Client: How does a binder cover a helical surface where large aromatic rings lie among charged and polar side chains? My target is the Sfi1 spindle body domain-containing protein from Dendrothele bispora.

The target sequence is: MELRPVYKVNYLRARARWDRWQEELILVKKEMEWRITWFEHAHEVWTKRSKLEDMSEGAKVYAKLQAQKWGMFATRSRRAFGQYLGNAKLRR

The starting minibinder, 90 residues long, is: SELQELWLEFLDNVDLFYARLFRAAFSSEDLSDSEIIELIEKADQFSSIEFEVFLAFEKAEDSGEDDSAEEFKEFLEEQKERMEEIVEDV

Co-folded model of the target and the binder:
């Protein structure tokens, strides 16, 4: 049996956490940049894990889903960062 | 199953540990480069622990042995302690 329901719950919870983080951001440019750095690093690490030769197919699938999660965080963070820099008055 | 419930509970714990780590970073307005590197290294340790726990979960599910859920639970508690130690310095 695949772990598809577990992976789906993981994804939905990660998305909800991302939404809350956007609302709680202390709007300091350096903090936004290091978060994006971490998200991109996590994406790269999980991508490498998905390509390990001695791992089960389940482990490779799990790693691919984690890489997709962190990649989504990176993409959404870059979009929000761009809007923040252009719409500072919306911070209120 | 019991294994799946334990796994889902662990994922909730991982989410909370990430939230604690990043929440501490939000409390400091001027992080130095060395502080940022340290936070990334701690987050990377969470990522590594998460993968180790997934592999143990998969092995427990594949084994089908009667004691697999209890053994997995003990392993989980050990890994949660590792994660607590990592955030204790934040």
């Amino acid at each position: 049996m695949e772990l598809r329901p577990v992976y789906k719950v993981n994804y939905l919870r990660a998305r909800a956490r991302w939404d809350r983080w956007q609302e709680e951001l202390i709007l300091v440019k350096k903090e936004m940049e290091w978060r994006i750095t971490w998200f991109e690093h996590a994406h790269e690490v999980w991508t490498k894990r998905s390509k390990l030769e001695d791992m089960s197919e389940g482990a490779k699938v799990y790693a691919k889903l984690q890489a997709q999660k962190w990649g989504m965080f990176a993409t959404r963070s870059r979009r929000a960062f761009g809007q923040y820099l252009g719409n500072a008055k919306l911070r209120r | 199953s019991e294994l799946q419930e334990l796994w889902l509970e662990f994922l909730d714990n991982v989410d909370l540990f990430y939230a604690r780590l990043f929440r501490a970073a939000f409390s400091s307005e001027d992080l130095s480069d060395s502080e940022i590197i340290e936070l990334i290294e701690k987050a990377d340790q969470f990522s590594s622990i998460e993968f180790e726990v997934f592999l143990a979960f998969e092995k427990a599910e594949d084994s089908g042995e009667d004691d697999s859920a209890e053994e997995f639970k003990e392993f989980l508690e050990e890994q949660k302690e590792r994660m607590e130690e990592i955030v204790e310095d934040v």

Consultant: It has to bury the rings without stranding the polar groups. The starting design approaches them mainly with helices 1 and 2. Every structure and outcome here is a computed prediction, not a laboratory measurement. Each candidate is built on, and compared with, the best design so far, which is the baseline.

Client: How would swapping F to K at position 54 change the binder's engagement?

Consultant: Predicted engagement weakens greatly. F54, on helix 2, rests against target G58, A59 and Y62, and with lysine no reliable binding arrangement emerges. Trading a ring for a flexible, charged chain may cost packing that this design depends on. The baseline stays.

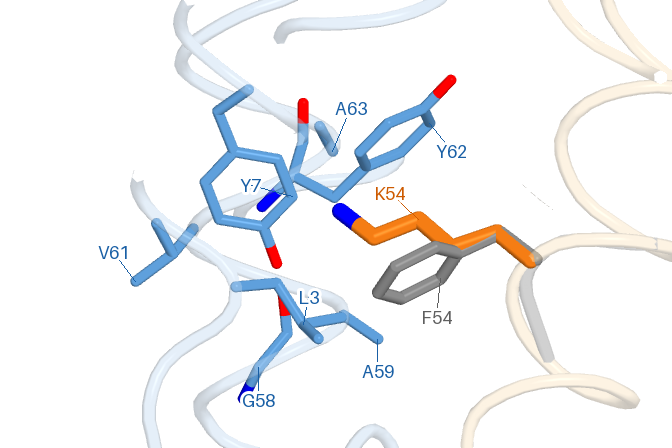
F to K at position 54 is overlaid near target G58, A59 and Y62, with the old side chain gray, the new one orange and target residues blue. Each close-up shows one of several predicted models, with close polar atoms joined by dashes; a bond that most other predictions lack is treated as absent in the text.

Client: Would I to M at position 40 bind better or worse than the baseline?

Consultant: Better, by prediction. On helix 2, I40 touches target W38, whereas M40 also reaches W34 and T37. The longer, unbranched side chain probably follows this aromatic surface more closely. M40 joins the baseline.

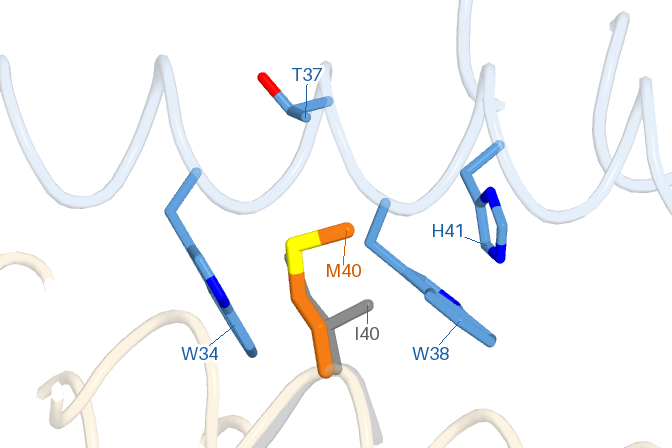
I to M at position 40 is shown with target W34, T37, W38 and H41.

Client: With M40 present, should we expect F to K at position 54 to improve the binder?

Consultant: No, expect a steep decline. The ring against target G58, A59 and Y62 is again removed, and the complex becomes uncertain. M40 alone apparently cannot compensate, so the swap is dropped.

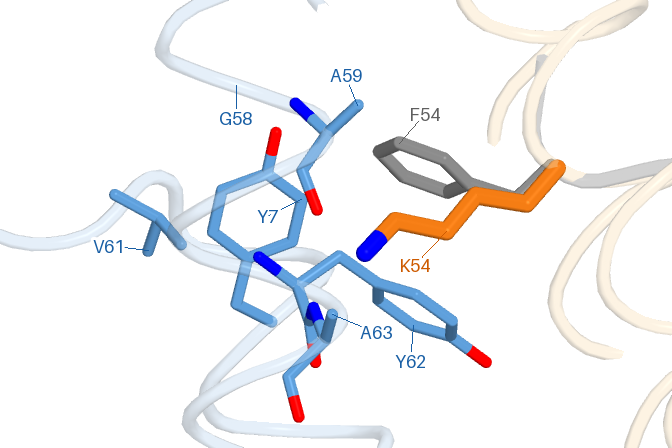
F to K at position 54 is overlaid near target G58, A59 and Y62.

Client: Does A to H at position 43 reduce the binder's hold?

Consultant: Yes, the modelled hold falls sharply. Small A43, on helix 2, sits against target W38, and the histidine candidate has no dependable placement. A larger, polar ring may be hard to accommodate in this particular baseline. A43 stays.

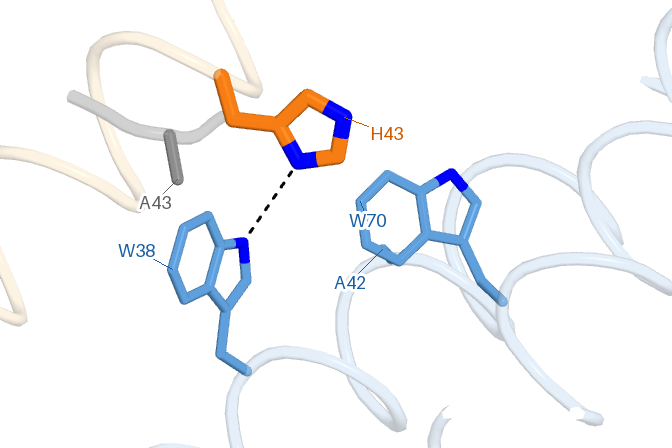
A to H at position 43 is shown with target W38, A42 and W70.

Client: Would D to Q at position 12, L to E at position 31 and M to L at position 40 leave it binding any differently?

Consultant: In predicted strength, essentially no, but the binder sits differently. Loop residue 31 trades a backbone hydrogen bond to target K30 for packing against F73. Residue 40 leaves target W34, T37 and W38 for V28, K29 and Y84. Residue 12, on helix 1, has no lasting contact either way. This says little about leucine at the original site, and the baseline stands.

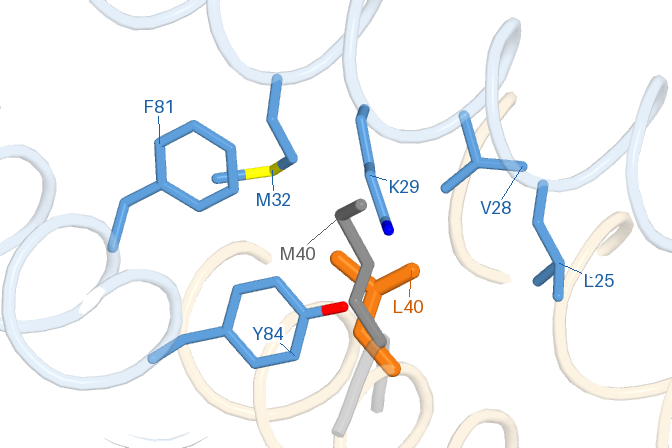
M to L at position 40 appears near target V28, K29 and Y84, with the old binder overlaid on the new pose.

Client: How would E to S at position 29, I to K at position 36 and F to K at position 54 change engagement?

Consultant: They strengthen predicted engagement. In the loop, S29 touches target L27, where E29 has no steady partner. On helix 2, K36 keeps the contact with target W34 and adds a salt bridge to E31, while K54 lies against target A59 and Y62. Lysine can pack with its carbon chain while its tip remains free for water or an opposite charge. Since K54 alone does badly, its companions probably compensate, though their shares cannot be separated. All three carry forward.

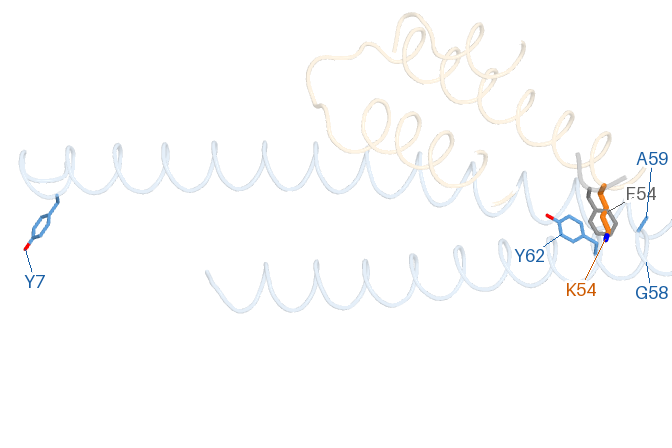
F to K at position 54 is shown with target G58, A59 and Y62.

Client: Would S to Y at position 47 with S to M at position 48 bind better or worse?

Consultant: Far worse, in the prediction, with no convincing fit. On helix 2, S47 hydrogen-bonds to target W46 and R49, and S48 to R49. Bulky replacements plausibly disrupt those bonds and crowd a close approach. Both serines stay.

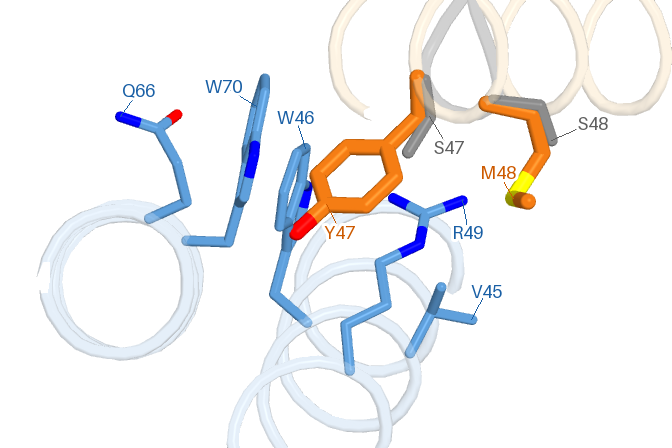
S to Y at position 47 and S to M at position 48 are overlaid near target W46 and R49.

Client: If we introduce E to A at position 58, should we expect improvement?

Consultant: No, expect a large decline. E58, on helix 2, lies against target G58 and A59, and in the starting design it hydrogen-bonds to target S56. Alanine leaves the placement unresolved, perhaps because it lacks both the reach and the polar tip. E58 is retained.

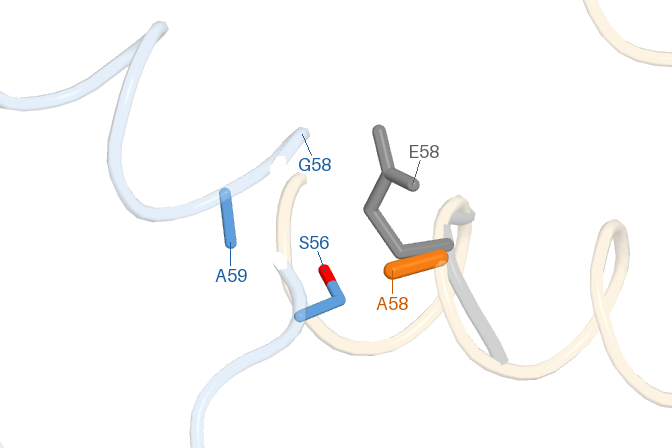
E to A at position 58 is overlaid near target S56, G58 and A59.

Client: Do F to R at position 26 and E to Y at position 50 loosen the hold?

Consultant: Yes, the computed hold is much weaker, with no trustworthy complex. F26, on helix 1, covers target W34, R35 and W38. E50, on helix 2, touches target W46 and hydrogen-bonds to Y62. Arginine might repel target R35, and tyrosine might spoil the hydrogen bond, but either could be responsible. Neither is kept.

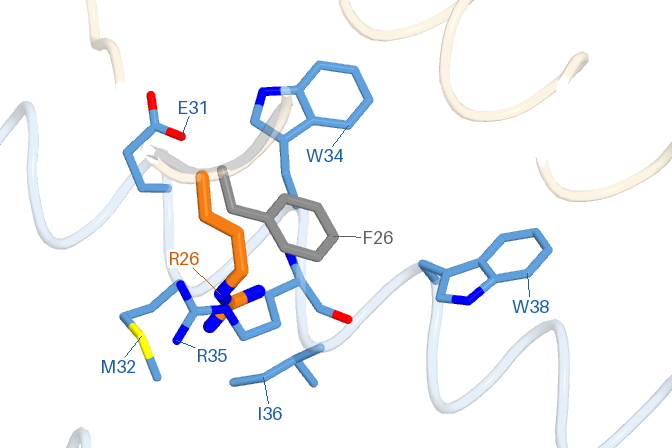
F to R at position 26 is overlaid near target W34, R35 and W38.

Client: Would W to F at position 7, E to D at position 9 and Y to W at position 18 alter binding?

Consultant: Yes, expected binding is far weaker, and its geometry is uncertain. All lie on helix 1, where W7 meets target Y62, Y18 meets target W70, and E9 has no stable contact. Resizing the rings may upset their fit, though no swap is isolated. The baseline remains.

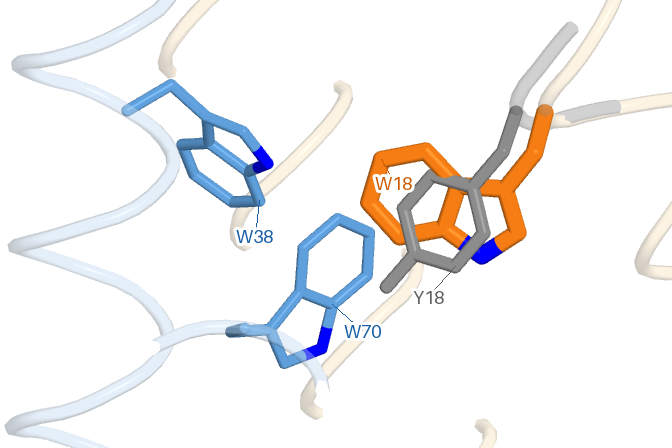
Y to W at position 18 is overlaid near target W38 and W70.

Client: What does F to V at position 26 do to engagement?

Consultant: Predicted engagement is about unchanged. Valine touches target E31 instead of W34, R35 and W38. Binder Y18, F22 and A25 gain contacts with those tryptophans, while binder D33, I37 and D44 lose theirs. That redistribution may offset the missing ring. F26 stays.

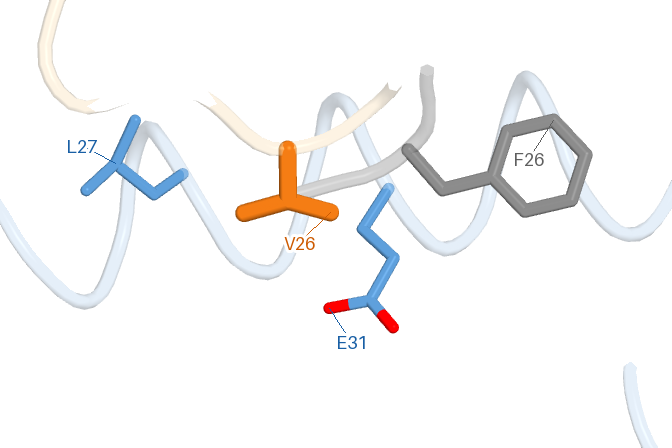
F to V at position 26 appears near target L27 and E31, with the old binder overlaid on the new pose.

Client: Is a candidate with A to L at position 25 and F to W at position 26 better or worse?

Consultant: Neither; it is predicted to bind about the same. On helix 1, A25 only grazes target E31, and L25 finds no consistent partner. W26 keeps target R35 and reaches F39 but leaves W34 and W38. The extra bulk seems merely to relocate contact, and is not adopted.

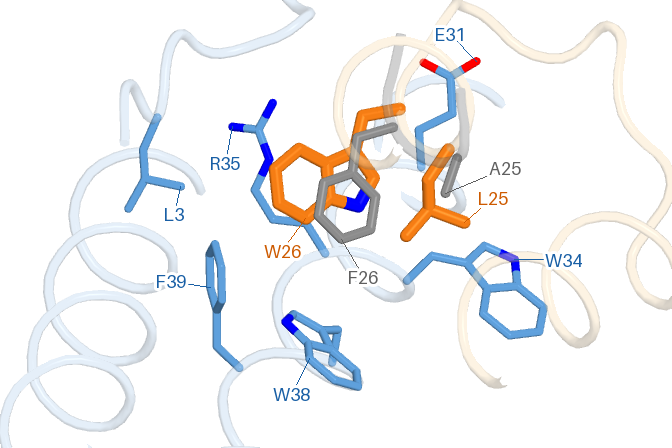
A to L at position 25 and F to W at position 26 are shown with target E31, R35 and F39.

Client: Should we expect a gain from F to E at position 22 with F to W at position 51?

Consultant: Yes, improvement is expected. On helix 2, W51 keeps target W46, R49 and M55, and exchanges L52 for A59 and A63. On helix 1, E22 keeps target W38 but gives up W70. Binder L21 and A25 now meet target W38, and A25 forms a backbone hydrogen bond to target W34, while binder D33, I37 and D44 lose their tryptophan contacts. The larger ring may bridge the target helices better, but the credit belongs to the pair. Both enter the baseline.

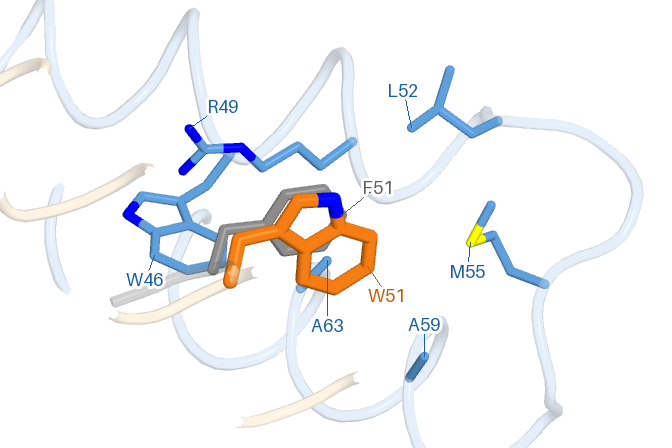
F to W at position 51 is shown with target W46, R49, M55, A59 and A63.

Client: Does E to P at position 22 reduce the hold?

Consultant: Yes, the predicted hold drops severely. E22 rests against target W38, and the proline candidate has no credible docking. Proline lacks the backbone NH that a helix needs, so it probably distorts helix 1. E22 stays.

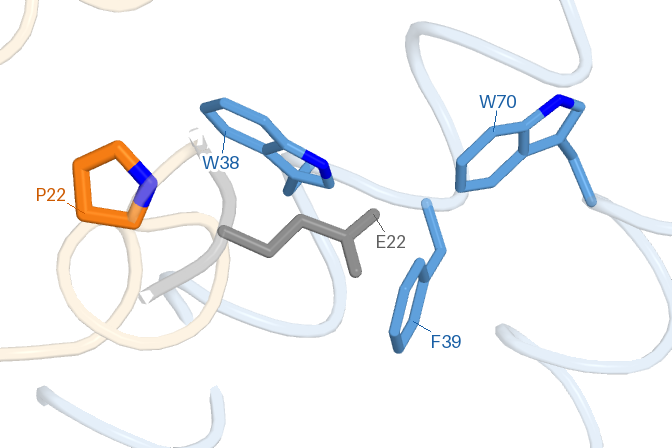
E to P at position 22 is overlaid near target W38, F39 and W70.

Client: Would Y to F at position 18 with L to F at position 31 bind any differently?

Consultant: Yes, much more weakly as modelled, with no settled orientation. Y18 contacts target W70, and loop residue L31 just brushes target W34. One swap removes a hydroxyl and the other adds a ring, but these contacts do not explain so large a loss. Both are set aside.

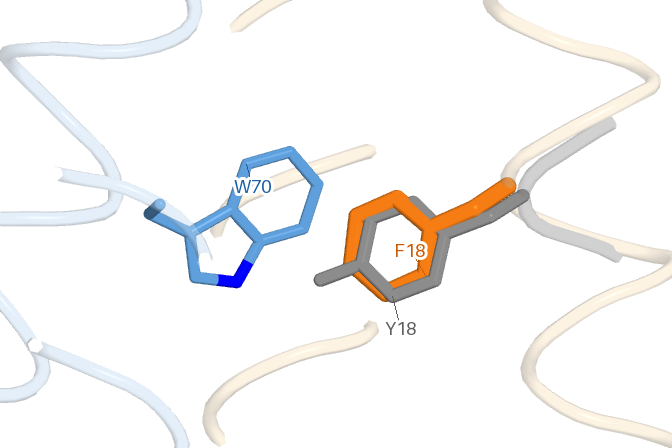
Y to F at position 18 is overlaid near target W70.

Client: How would E to V at position 50 affect engagement?

Consultant: It greatly weakens computed engagement, leaving the placement in doubt. E50 lies against target W46 and Y62 and hydrogen-bonds to the latter. Valine is shorter, cannot make that bond and suits helices less, any of which could matter. E50 remains.

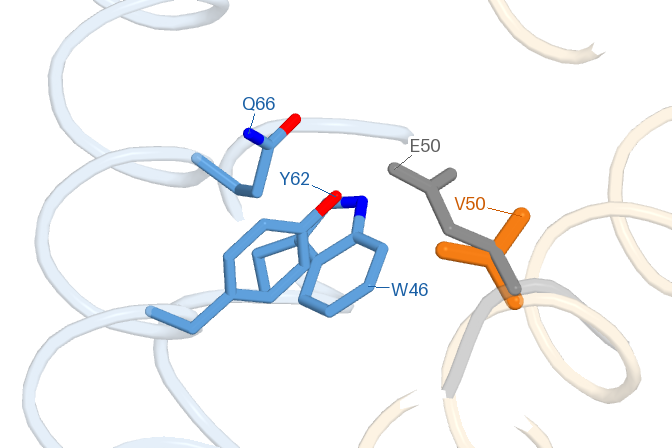
E to V at position 50 is overlaid near target W46, Y62 and Q66.

Client: Would W to F at position 7 with A to H at position 43 bind better or worse?

Consultant: About the same, by prediction. F7 preserves the contact with target Y62, and H43 keeps target W38 while adding A42 and W70. Histidine is tolerated here, so its earlier penalty seems to depend on the surrounding sequence. The baseline is unchanged.

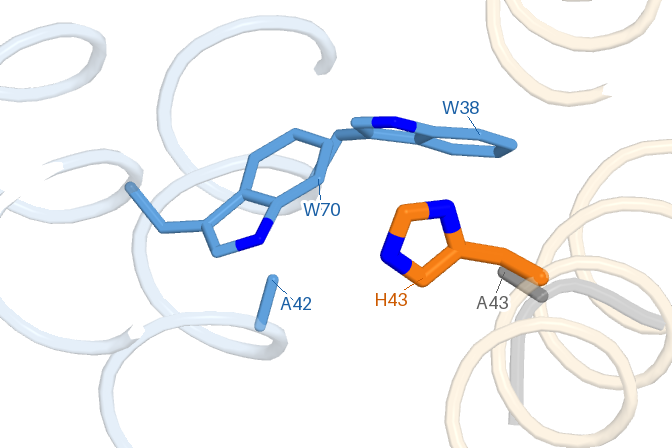
A to H at position 43 is shown beside target W38, A42 and W70.

Client: If we introduce E to Y at position 22, K to M at position 36 and K to R at position 54, should the binder improve?

Consultant: No, expect a large decline. Y22 adds target F39 to W38, M36 still meets target W34, and R54 keeps target Y62 but loses A59. Binder L11 and L21 lose packing, and binder A25 loses its backbone hydrogen bond. Those losses may outweigh gains that include a salt bridge from binder D33 to target K30, but the cause is unclear. None is kept.

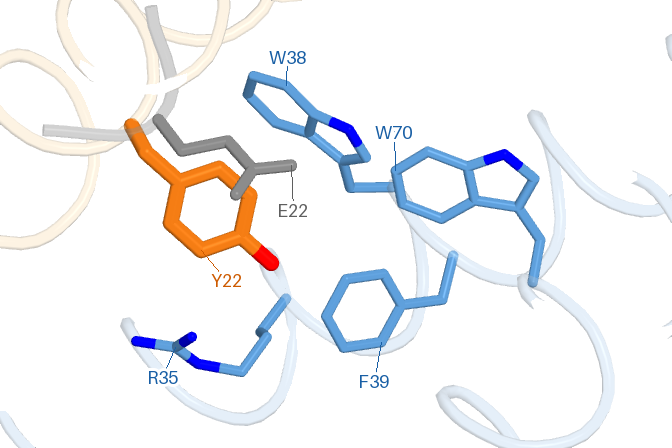
E to Y at position 22 is shown with target W38, F39 and W70.

Client: Do A to H at position 43 and L to I at position 55 reduce the hold?

Consultant: No, the expected hold is essentially unaffected. H43 adds target W70 to W38, and I55, on helix 2, settles against target M55, which L55 only skims. Binder E22 loses target W38, and binder S48 loses its hydrogen bond to target R49, perhaps cancelling the gains. The baseline stands.

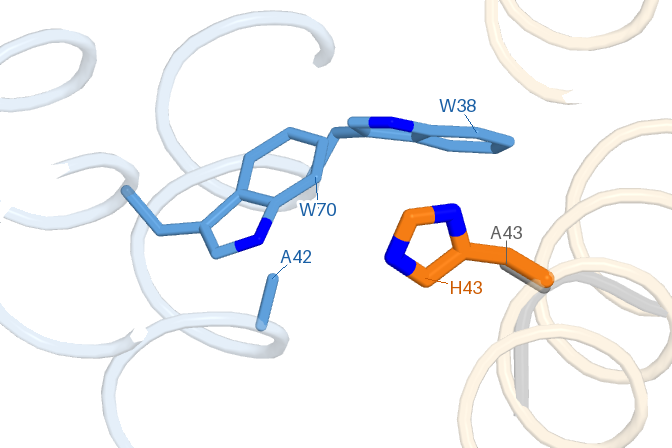
A to H at position 43 is shown among target W38, A42 and W70.

Client: Which design comes out best overall?

Consultant: The one carrying E22, S29, K36, M40, W51 and K54. It is predicted to bind far better than the start, with a confidently modelled interface.

Its sequence is: SELQELWLEFLDNVDLFYARLERAAFSSSDLSDSEKIELMEKADQFSSIEWEVKLAFEKAEDSGEDDSAEEFKEFLEEQKERMEEIVEDV

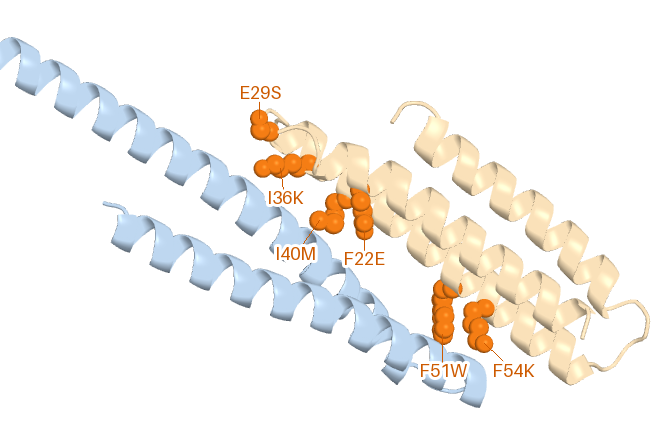
The final complex shows the target in pale blue, the binder in pale orange and side chains that differ from the start as orange spheres.

Client: What does this target want from a binder?

Consultant: The predictions favor covering target W34 and W38 with flexible M40, supported by binder L21, A25, K36 and A43. Around target W46 and Y62, they favor a large ring at binder position 51, whose gain comes together with E22. They also favor retaining polar partners: glutamate at binder positions 50 and 58, and the small serine pair at 47 and 48 facing target R49. Binder W7 and Y18 supply rings against target Y62 and W70, while position 26 tolerates different hydrophobic sizes.

They disfavor proline at binder position 22, short nonpolar replacements for those glutamates, and enlarging both serines. Binder K54 and H43 depend on context: each does badly as a lone swap yet is accommodated in combination, so each is best judged with the rest of the sequence.